The target was gamma-aminobutyric acid receptor-associated protein: MKFVYKEEHPFEKRRSEGEKIRKKYPDRVPVIVEKAPKARIGDLDKKKYLVPSDLTVGQFYFLIRKRIHLRAEDALFFFVNNVIPPTSATMGQLYQEHHEEDFFLYIAYSDESVYGL

The starting antibody Fv, with heavy and light chains each numbered sequentially: VH: QVQLVQSGAEVKKPGSSVKVSCKASGGDFGNSRIGWVRQAPGQGLEWVGSVFIFSGTTNYARKFQGRVTITADKSSNIAYMELTSLRFEDTAVYYCARINMGIYDLDKPSPDNAMDVWGQGTTVTVSS VL: QSALTQPPSASGSPGQSVTISCTGTYNDDGNFDHASWYQQHAGKVPKLMIFEVSKRPSGVPDRFSGSKSGNTASLTVSGLQAEDEADYYCSSYDSILRSYVFGGGTKLTVL

Folding the sequences together gives this model.
Amino acid sequence: MKFVYKEEHPFEKRRSEGEKIRKKYPDRVPVIVEKAPKARIGDLDKKKYLVPSDLTVGQFYFLIRKRIHLRAEDALFFFVNNVIPPTSATMGQLYQEHHEEDFFLYIAYSDESVYGL
Amino acid sequence: QVQLVQSGAEVKKPGSSVKVSCKASGGDFGNSRIGWVRQAPGQGLEWVGSVFIFSGTTNYARKFQGRVTITADKSSNIAYMELTSLRFEDTAVYYCARINMGIYDLDKPSPDNAMDVWGQGTTVTVSS
Amino acid sequence: QSALTQPPSASGSPGQSVTISCTGTYNDDGNFDHASWYQQHAGKVPKLMIFEVSKRPSGVPDRFSGSKSGNTASLTVSGLQAEDEADYYCSSYDSILRSYVFGGGTKLTVL
Repeated sequence: MKFVYKEEHPFEKRRSEGEKIRKKYPDRVPVIVEKAPKARIGDLDKKKYLVPSDLTVGQFYFLIRKRIHLRAEDALFFFVNNVIPPTSATMGQLYQEHHEEDFFLYIAYSDESVYGL
Repeated sequence: QVQLVQSGAEVKKPGSSVKVSCKASGGDFGNSRIGWVRQAPGQGLEWVGSVFIFSGTTNYARKFQGRVTITADKSSNIAYMELTSLRFEDTAVYYCARINMGIYDLDKPSPDNAMDVWGQGTTVTVSS
Repeated sequence: QSALTQPPSASGSPGQSVTISCTGTYNDDGNFDHASWYQQHAGKVPKLMIFEVSKRPSGVPDRFSGSKSGNTASLTVSGLQAEDEADYYCSSYDSILRSYVFGGGTKLTVL
């Protein structure tokens, strides 16, 4: 998946920041959230978040819906490594499985159930 | 209006256990942790532990590890604190409190996860 | 391990300002970045007065203010009133231990 955050920030700076944050806040995870290509959905005003490890993916989904001002009938899907993550997992579990070498978890969102459509 | 309502006072013998309930109402608790704080007579506030209502994940203060079990029922928004092998020193008022867990802009200091709404307290008396 | 130290007592006359300190001892890892303050009248439940060092919840008078310098957080009560007589506790979250730490409390007396 392509992320603007990686294009705008060199790997060494991302890794240094991510590592520092994980040491300072071991009960939280640093997450990058961006709109998927071609998605027809509202924008987030921020990309970079510090998220409690104990928060479920489902609750994170709900908080993101609020931030992009979605109506109850509007579709929202998350993608991690091109796969929709289970809503019952914690953000800490998702991070452990899918964080990148820069210590960030990367999440794309879309109104479509298939990434890039 | 957010409200936490706890179960009634308890009198227990040493070596027994107590289970205190805390019902949360009047709001959305999907990002909430319920913390437990106790206060022995004439003493200060002491952290016991917490549960994140929707994930069920818990954290216990080291002092209580092995004696406390904190659980939650997300369908009813009720948290429970059970303390076992009761001693005279466990005599206290036990409070539950809501802690909101938000997501934060990483470019700002992490917010203080404060206890913004408190239950009325449950008096637990351990006597022979 | 984390400890928060408060003076056991403080006092002031009506209309004066009083400052209560809270000094942390676990800051080598940066864990005392946040402070909250709780007020407890005798026989009552604690009430959140200050969070995130200096923010007030809705309904808390602006004569209650918070600040932090280094490892010391401060609660200042200006325009002291008789109803401010209570115990005051500072607290911080320790991300390493995943636990809250409370100061020992300060009994504020209004003379």

All structures and binding effects described here were predicted by computation, and none were measured.

## Candidate 1: heavy L106F

The mutation L106F, in heavy CDR3, gave a better predicted binder than the starting design. Leu106 had rested against target Ile21, Pro30, Lys48, Tyr49 and Leu50, with its backbone hydrogen-bonded to that of Lys48. Phenylalanine kept all of this and also reached target Glu17 and Phe104, while heavy Tyr104 gained contact with target Pro52. The larger ring probably filled this mostly hydrophobic pocket more completely. This candidate became the template, the design on which further mutations were made.

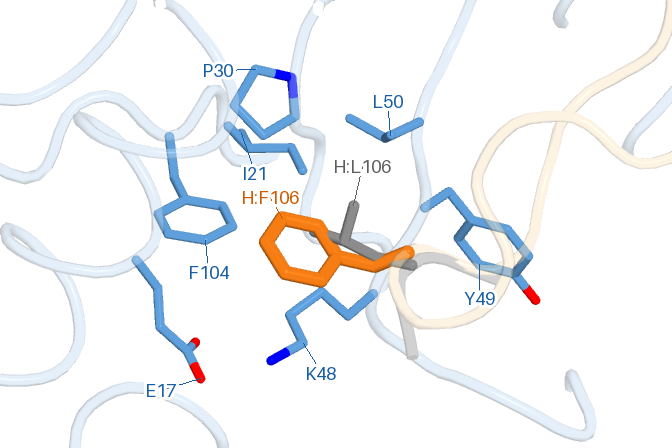
Heavy L106F among target Glu17, Ile21, Pro30, Lys48, Tyr49, Leu50 and Phe104, with the old side chain gray, the new one orange and the target blue. In every panel, a dashed line is a polar contact in that particular model; the discussion ignores those that don't recur across predictions.

## Candidate 2: heavy N59T

In heavy CDR2, N59T was predicted to be tolerated, with no clear gain. Asn59 had only grazed target Asp54, and threonine made no lasting contact. Heavy Phe54 picked up target Thr56, while heavy Ser55 and light Arg98 lost hydrogen bonds to the target backbone. Position 59 appeared to be peripheral, and the template was kept.

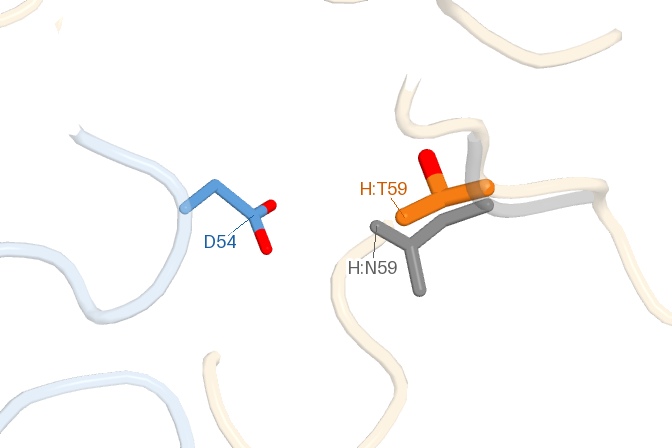
Heavy N59T beside target Asp54.

## Candidate 3: light Y93F

Y93F, in light CDR3, made a far poorer predicted binder and was dropped. Tyr93 had lain against target Asp27 and formed a hydrogen bond with it. Phenylalanine lacks the hydroxyl that donates such a bond, which suggested that the carboxylate needed a polar partner here. However, the mutant complex could not be modelled reliably, so there were no new contacts to support that reading.

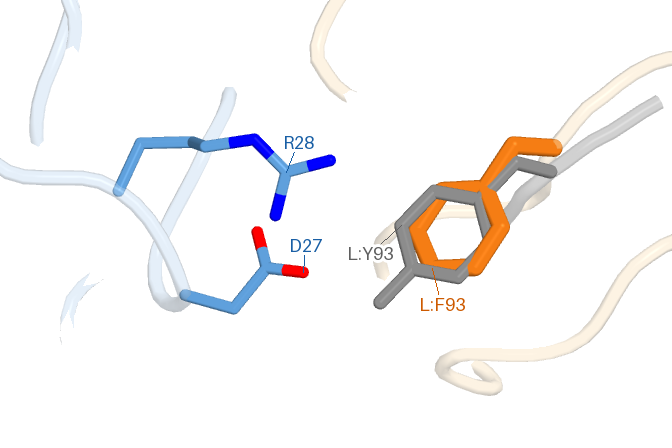
Light Y93F with target Asp27 and Arg28.

## Candidate 4: heavy G102N

The heavy CDR3 mutation G102N was predicted to be advantageous. Glycine had only brushed target Pro52 and Leu63, and asparagine added an equally faint contact with Arg67. Elsewhere, heavy Phe54 met target Thr56 and heavy Met101 met target Leu55, while heavy Ser55 lost its hydrogen bond to the backbone of target Asp54. The new side chain's own contacts did not explain the gain, although replacing a flexible glycine may have steadied the loop. Asn102 joined Phe106 in the template.

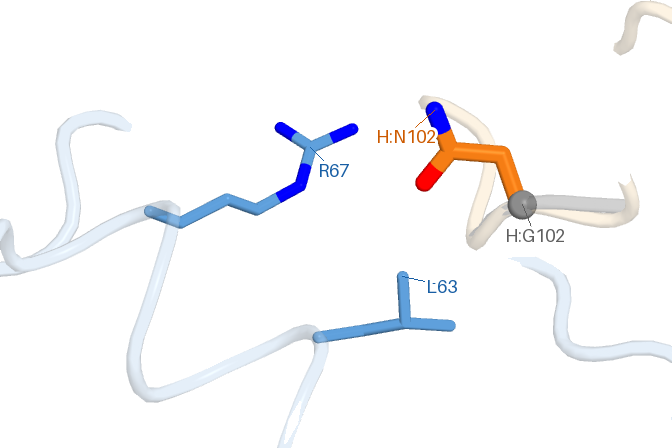
Heavy G102N near target Leu63 and Arg67.

## Candidate 5: heavy D107Y

A poorer predicted binder resulted from D107Y in heavy CDR3. Asp107 had formed a salt bridge with target Lys48. Tyrosine still engaged that lysine through packing and a hydrogen bond, but it carried no charge. The ion pair was apparently worth more than the added surface, and the template retained aspartate.

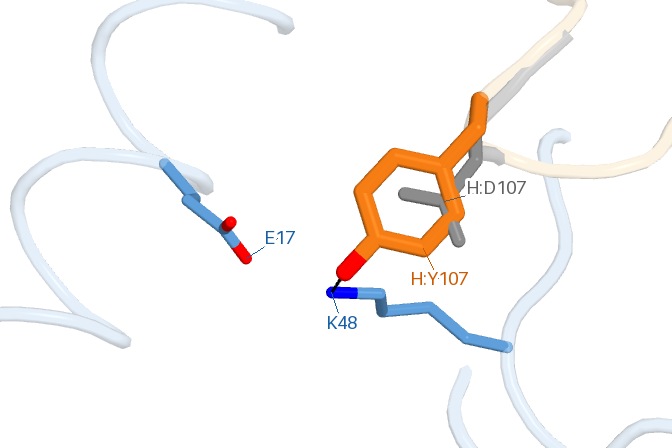
Heavy D107Y with target Glu17 and Lys48.

## Candidate 6: heavy M101E

With M101E in heavy CDR3, the antibody was a better predicted binder. Methionine had touched target Pro52 and Leu55, whereas glutamate kept only Pro52 and formed no salt bridge with the target. The contacts therefore did not account for the improvement. A polar side chain might have suited the loop's own surroundings better, but that remained a guess. Glu101 was carried forward with Asn102 and Phe106.

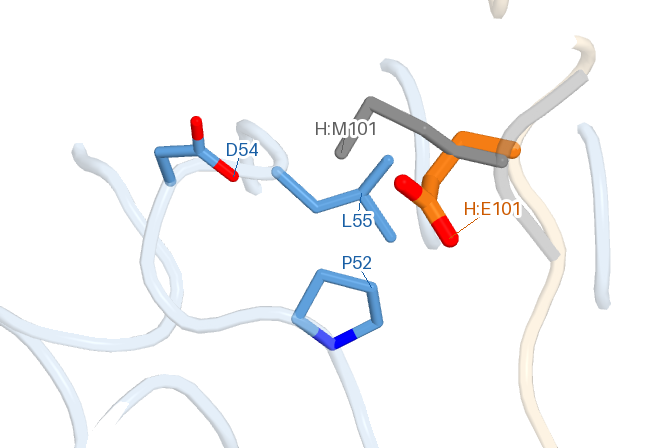
Heavy M101E near target Pro52, Asp54 and Leu55.

## Candidate 7: heavy T57R

T57R, in heavy CDR2, was predicted to be damaging. Threonine had sat against target Asp54. Arginine kept that contact, added a salt bridge to it and extended to target Thr90, so the contacts alone pointed the other way. Heavy Arg33 already paired with Asp54, and another arginine may have offered too little to repay the cost of ordering and desolvating a long, charged side chain. The mutation was not kept.

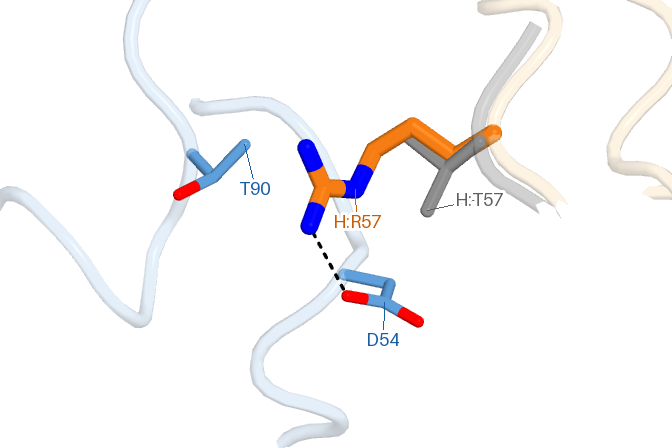
Heavy T57R with target Asp54 and Thr90.

## Candidate 8: heavy Y104G

Removing a heavy CDR3 side chain through Y104G produced a much poorer predicted binder. Tyr104 had leaned on target Arg28 and Pro52 while its backbone bonded to that of target Leu50. Glycine preserved only the backbone bond. Heavy Glu101 also lost contact with Pro52, although heavy Pro111 now touched Arg28. Lost packing and a looser loop probably both contributed, and tyrosine stayed in the template.

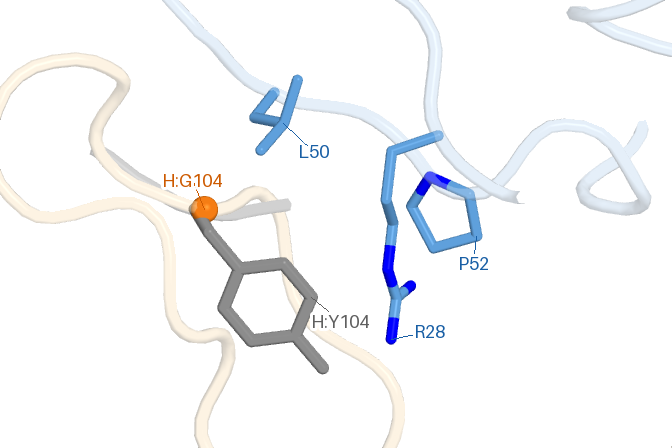
Heavy Y104G beside target Arg28, Leu50 and Pro52.

## Candidate 9: heavy F106L

The reversion F106L in heavy CDR3 was predicted to be damaging. Leucine held the backbone hydrogen bond to target Lys48 and much of the pocket, but fell short of target Pro30 and Phe104. Heavy Ile103 gained contact with target Ile64, and heavy Asp107 came close to the similarly charged target Glu17. The result agreed with the first candidate: in both backgrounds, the pocket seemed to prefer the larger aromatic side chain. Phe106 remained.

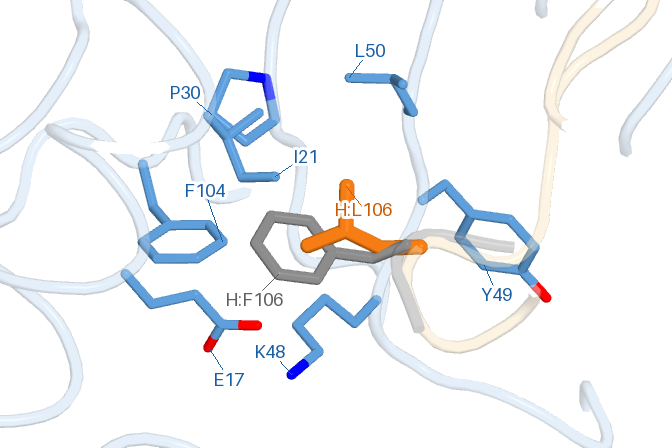
Heavy F106L among target Glu17, Ile21, Pro30, Lys48, Tyr49, Leu50 and Phe104.

## Candidate 10: heavy F52N

The candidate carrying F52N in heavy CDR2 was a poorer predicted binder than the template and was set aside. The phenyl ring had covered target Asp54 and Leu55. Asparagine exchanged that packing for a hydrogen bond to the Asp54 backbone, and heavy Glu101 now lay near the negative charge of Asp54. An interface hydrogen bond largely replaces one made with water, so it probably could not offset the lost nonpolar contact and the possible repulsion.

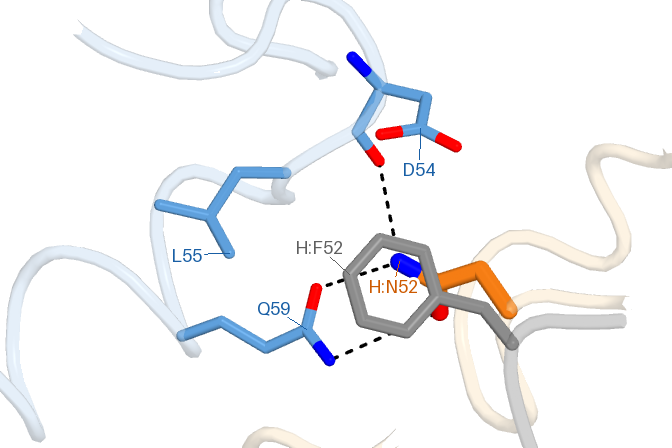
Heavy F52N with target Asp54, Leu55 and Gln59.

## Candidate 11: heavy D105P

D105P, in heavy CDR3, was predicted to be severely damaging. Aspartate had formed a salt bridge with target Lys46, whereas proline merely touched Lys46 and Tyr49. The effects spread along the loop: heavy Asp107 switched its salt bridge from target Lys48 to Lys46, and heavy Ile103 lost its backbone hydrogen bond to target Arg67. Proline both removed a charge and restricted the backbone, and this candidate could not separate the two effects. The template was unchanged.

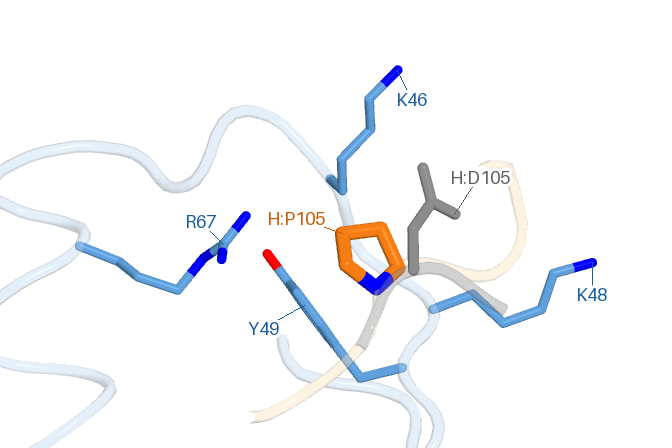
Heavy D105P with target Lys46, Lys48, Tyr49 and Arg67.

## Candidate 12: heavy N31I

Predicted binding was about the same after N31I in heavy CDR1. Asn31 had contacted target Leu63, and isoleucine spread further along that helix, over Gln59, Phe62 and Leu63. The broader contact brought no clear benefit, perhaps because this patch lay at the rim of the interface. The template kept asparagine.

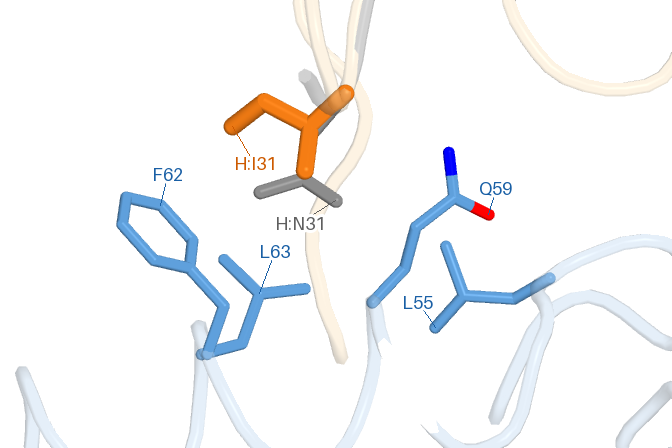
Heavy N31I near target Leu55, Gln59, Phe62 and Leu63.

## Candidate 13: heavy F54L

The heavy CDR2 mutation F54L was predicted to be tolerated, though not an improvement. In this template Phe54 only skimmed target Gln59, and leucine did likewise. Unlike the same substitution at heavy position 106, this one had little packing to lose, which probably explained the indifference. It was not adopted.

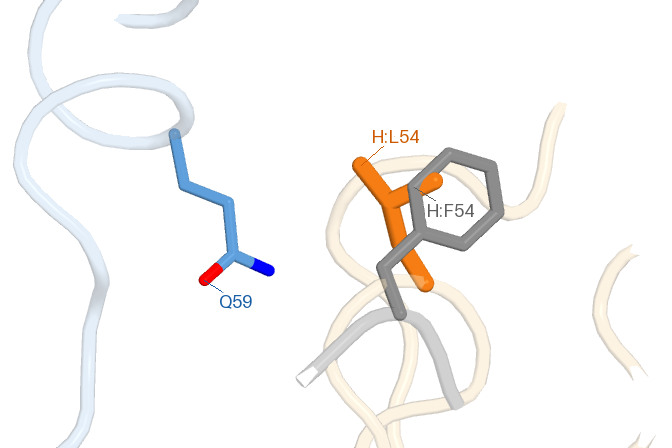
Heavy F54L beside target Gln59.

## Candidate 14: light Y93W

Y93W, in light CDR3, gave neither a better nor a poorer predicted binder, so tyrosine stayed. Tryptophan maintained the hydrogen bond to target Asp27, although heavy Asp107 lost its salt bridge with target Lys48. Tyrosine and tryptophan can both donate a hydrogen bond, while phenylalanine, which had fared far worse, cannot. Together, the variants suggested that a donor mattered more here than the exact shape of the ring.

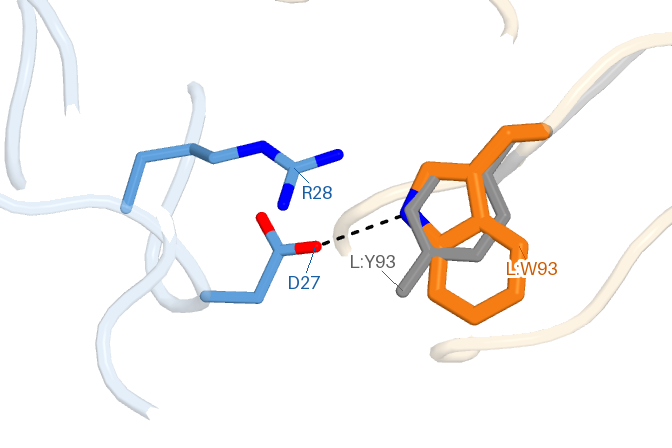
Light Y93W with target Asp27 and Arg28.

## Candidate 15: heavy Y104M

In heavy CDR3, Y104M yielded a poorer predicted binder. Methionine kept the backbone bond to target Leu50 and lay against Arg28 and Leu50, but it lost target Pro52. The penalty was milder than with glycine, consistent with a flexible side chain replacing only part of what the broad, flat ring had supplied. Tyr104 was again retained.

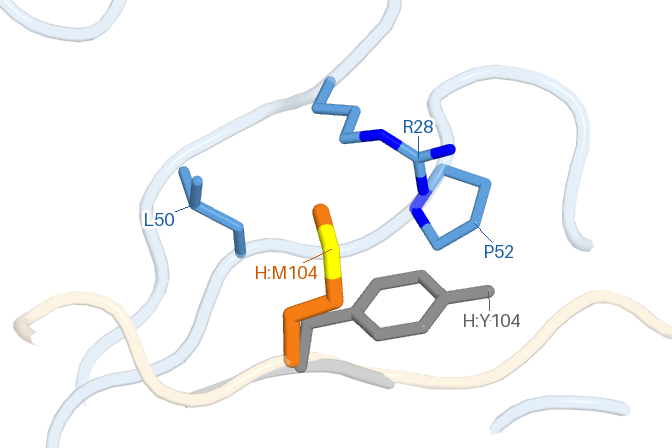
Heavy Y104M beside target Arg28, Leu50 and Pro52.

## Candidate 16: heavy S110P

S110P, in heavy CDR3, was predicted to be neutral. Serine had made only marginal contact with target Arg28 in the template. Proline settled against target Tyr25, Arg28 and Leu50, and light Arg98 gained a hydrogen bond to the backbone of target Pro26. Why these additions brought no gain was unclear, but the loop appeared to accept proline far more readily here than at position 105. The mutation was not carried forward.

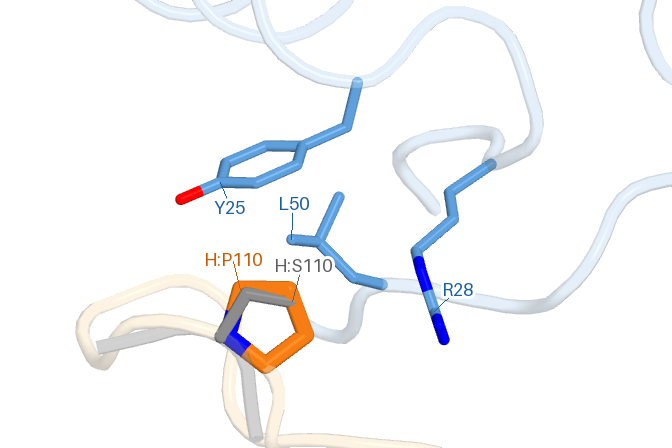
Heavy S110P near target Tyr25, Arg28 and Leu50.

## The final design and the target's preferences

The best design combined heavy M101E, G102N and L106F, and was a far better predicted binder than the starting antibody, with a confidently modelled interface.

Its sequence was: VH: QVQLVQSGAEVKKPGSSVKVSCKASGGDFGNSRIGWVRQAPGQGLEWVGSVFIFSGTTNYARKFQGRVTITADKSSNIAYMELTSLRFEDTAVYYCARINENIYDFDKPSPDNAMDVWGQGTTVTVSS VL: QSALTQPPSASGSPGQSVTISCTGTYNDDGNFDHASWYQQHAGKVPKLMIFEVSKRPSGVPDRFSGSKSGNTASLTVSGLQAEDEADYYCSSYDSILRSYVFGGGTKLTVL

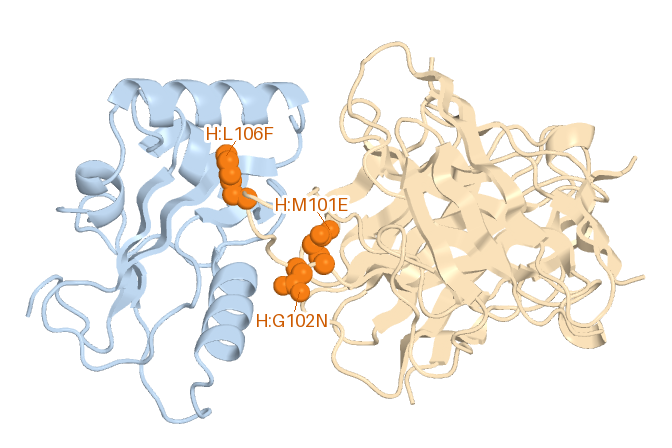
The final complex, with the target pale blue, the binder pale orange and the side chains from heavy M101E, G102N and L106F as orange spheres.

The predictions favored an interface built around heavy CDR3, with the backbones of residues 104 and 106 bonded to the target strand at Leu50 and Lys48. Both positions did best with aromatic side chains: tyrosine at 104 against target Arg28 and Pro52, and phenylalanine at 106 in the pocket reaching target Pro30 and Phe104. Aspartates at heavy 105 and 107 complemented target Lys46 and Lys48. Heavy Ile103 lay against target Tyr49, Val51 and Phe60, although no mutation tested it. Glutamate at heavy 101 and asparagine at 102 were also favored, for reasons the contacts left open.

Outside that loop, the predictions favored a hydrophobic ring at heavy 52 over target Asp54 and Leu55, and an aromatic hydrogen-bond donor at light 93 facing target Asp27. Heavy positions 31, 54, 59 and 110 each accepted the substitution tried, without benefit.

The changes to avoid, by these predictions, were replacing the rings at heavy 52, 104 or 106 with smaller side chains, removing the donor at light 93, and introducing proline at heavy 105, tyrosine at heavy 107 or arginine at heavy 57. Extra contacts alone did not reliably make a better predicted binder.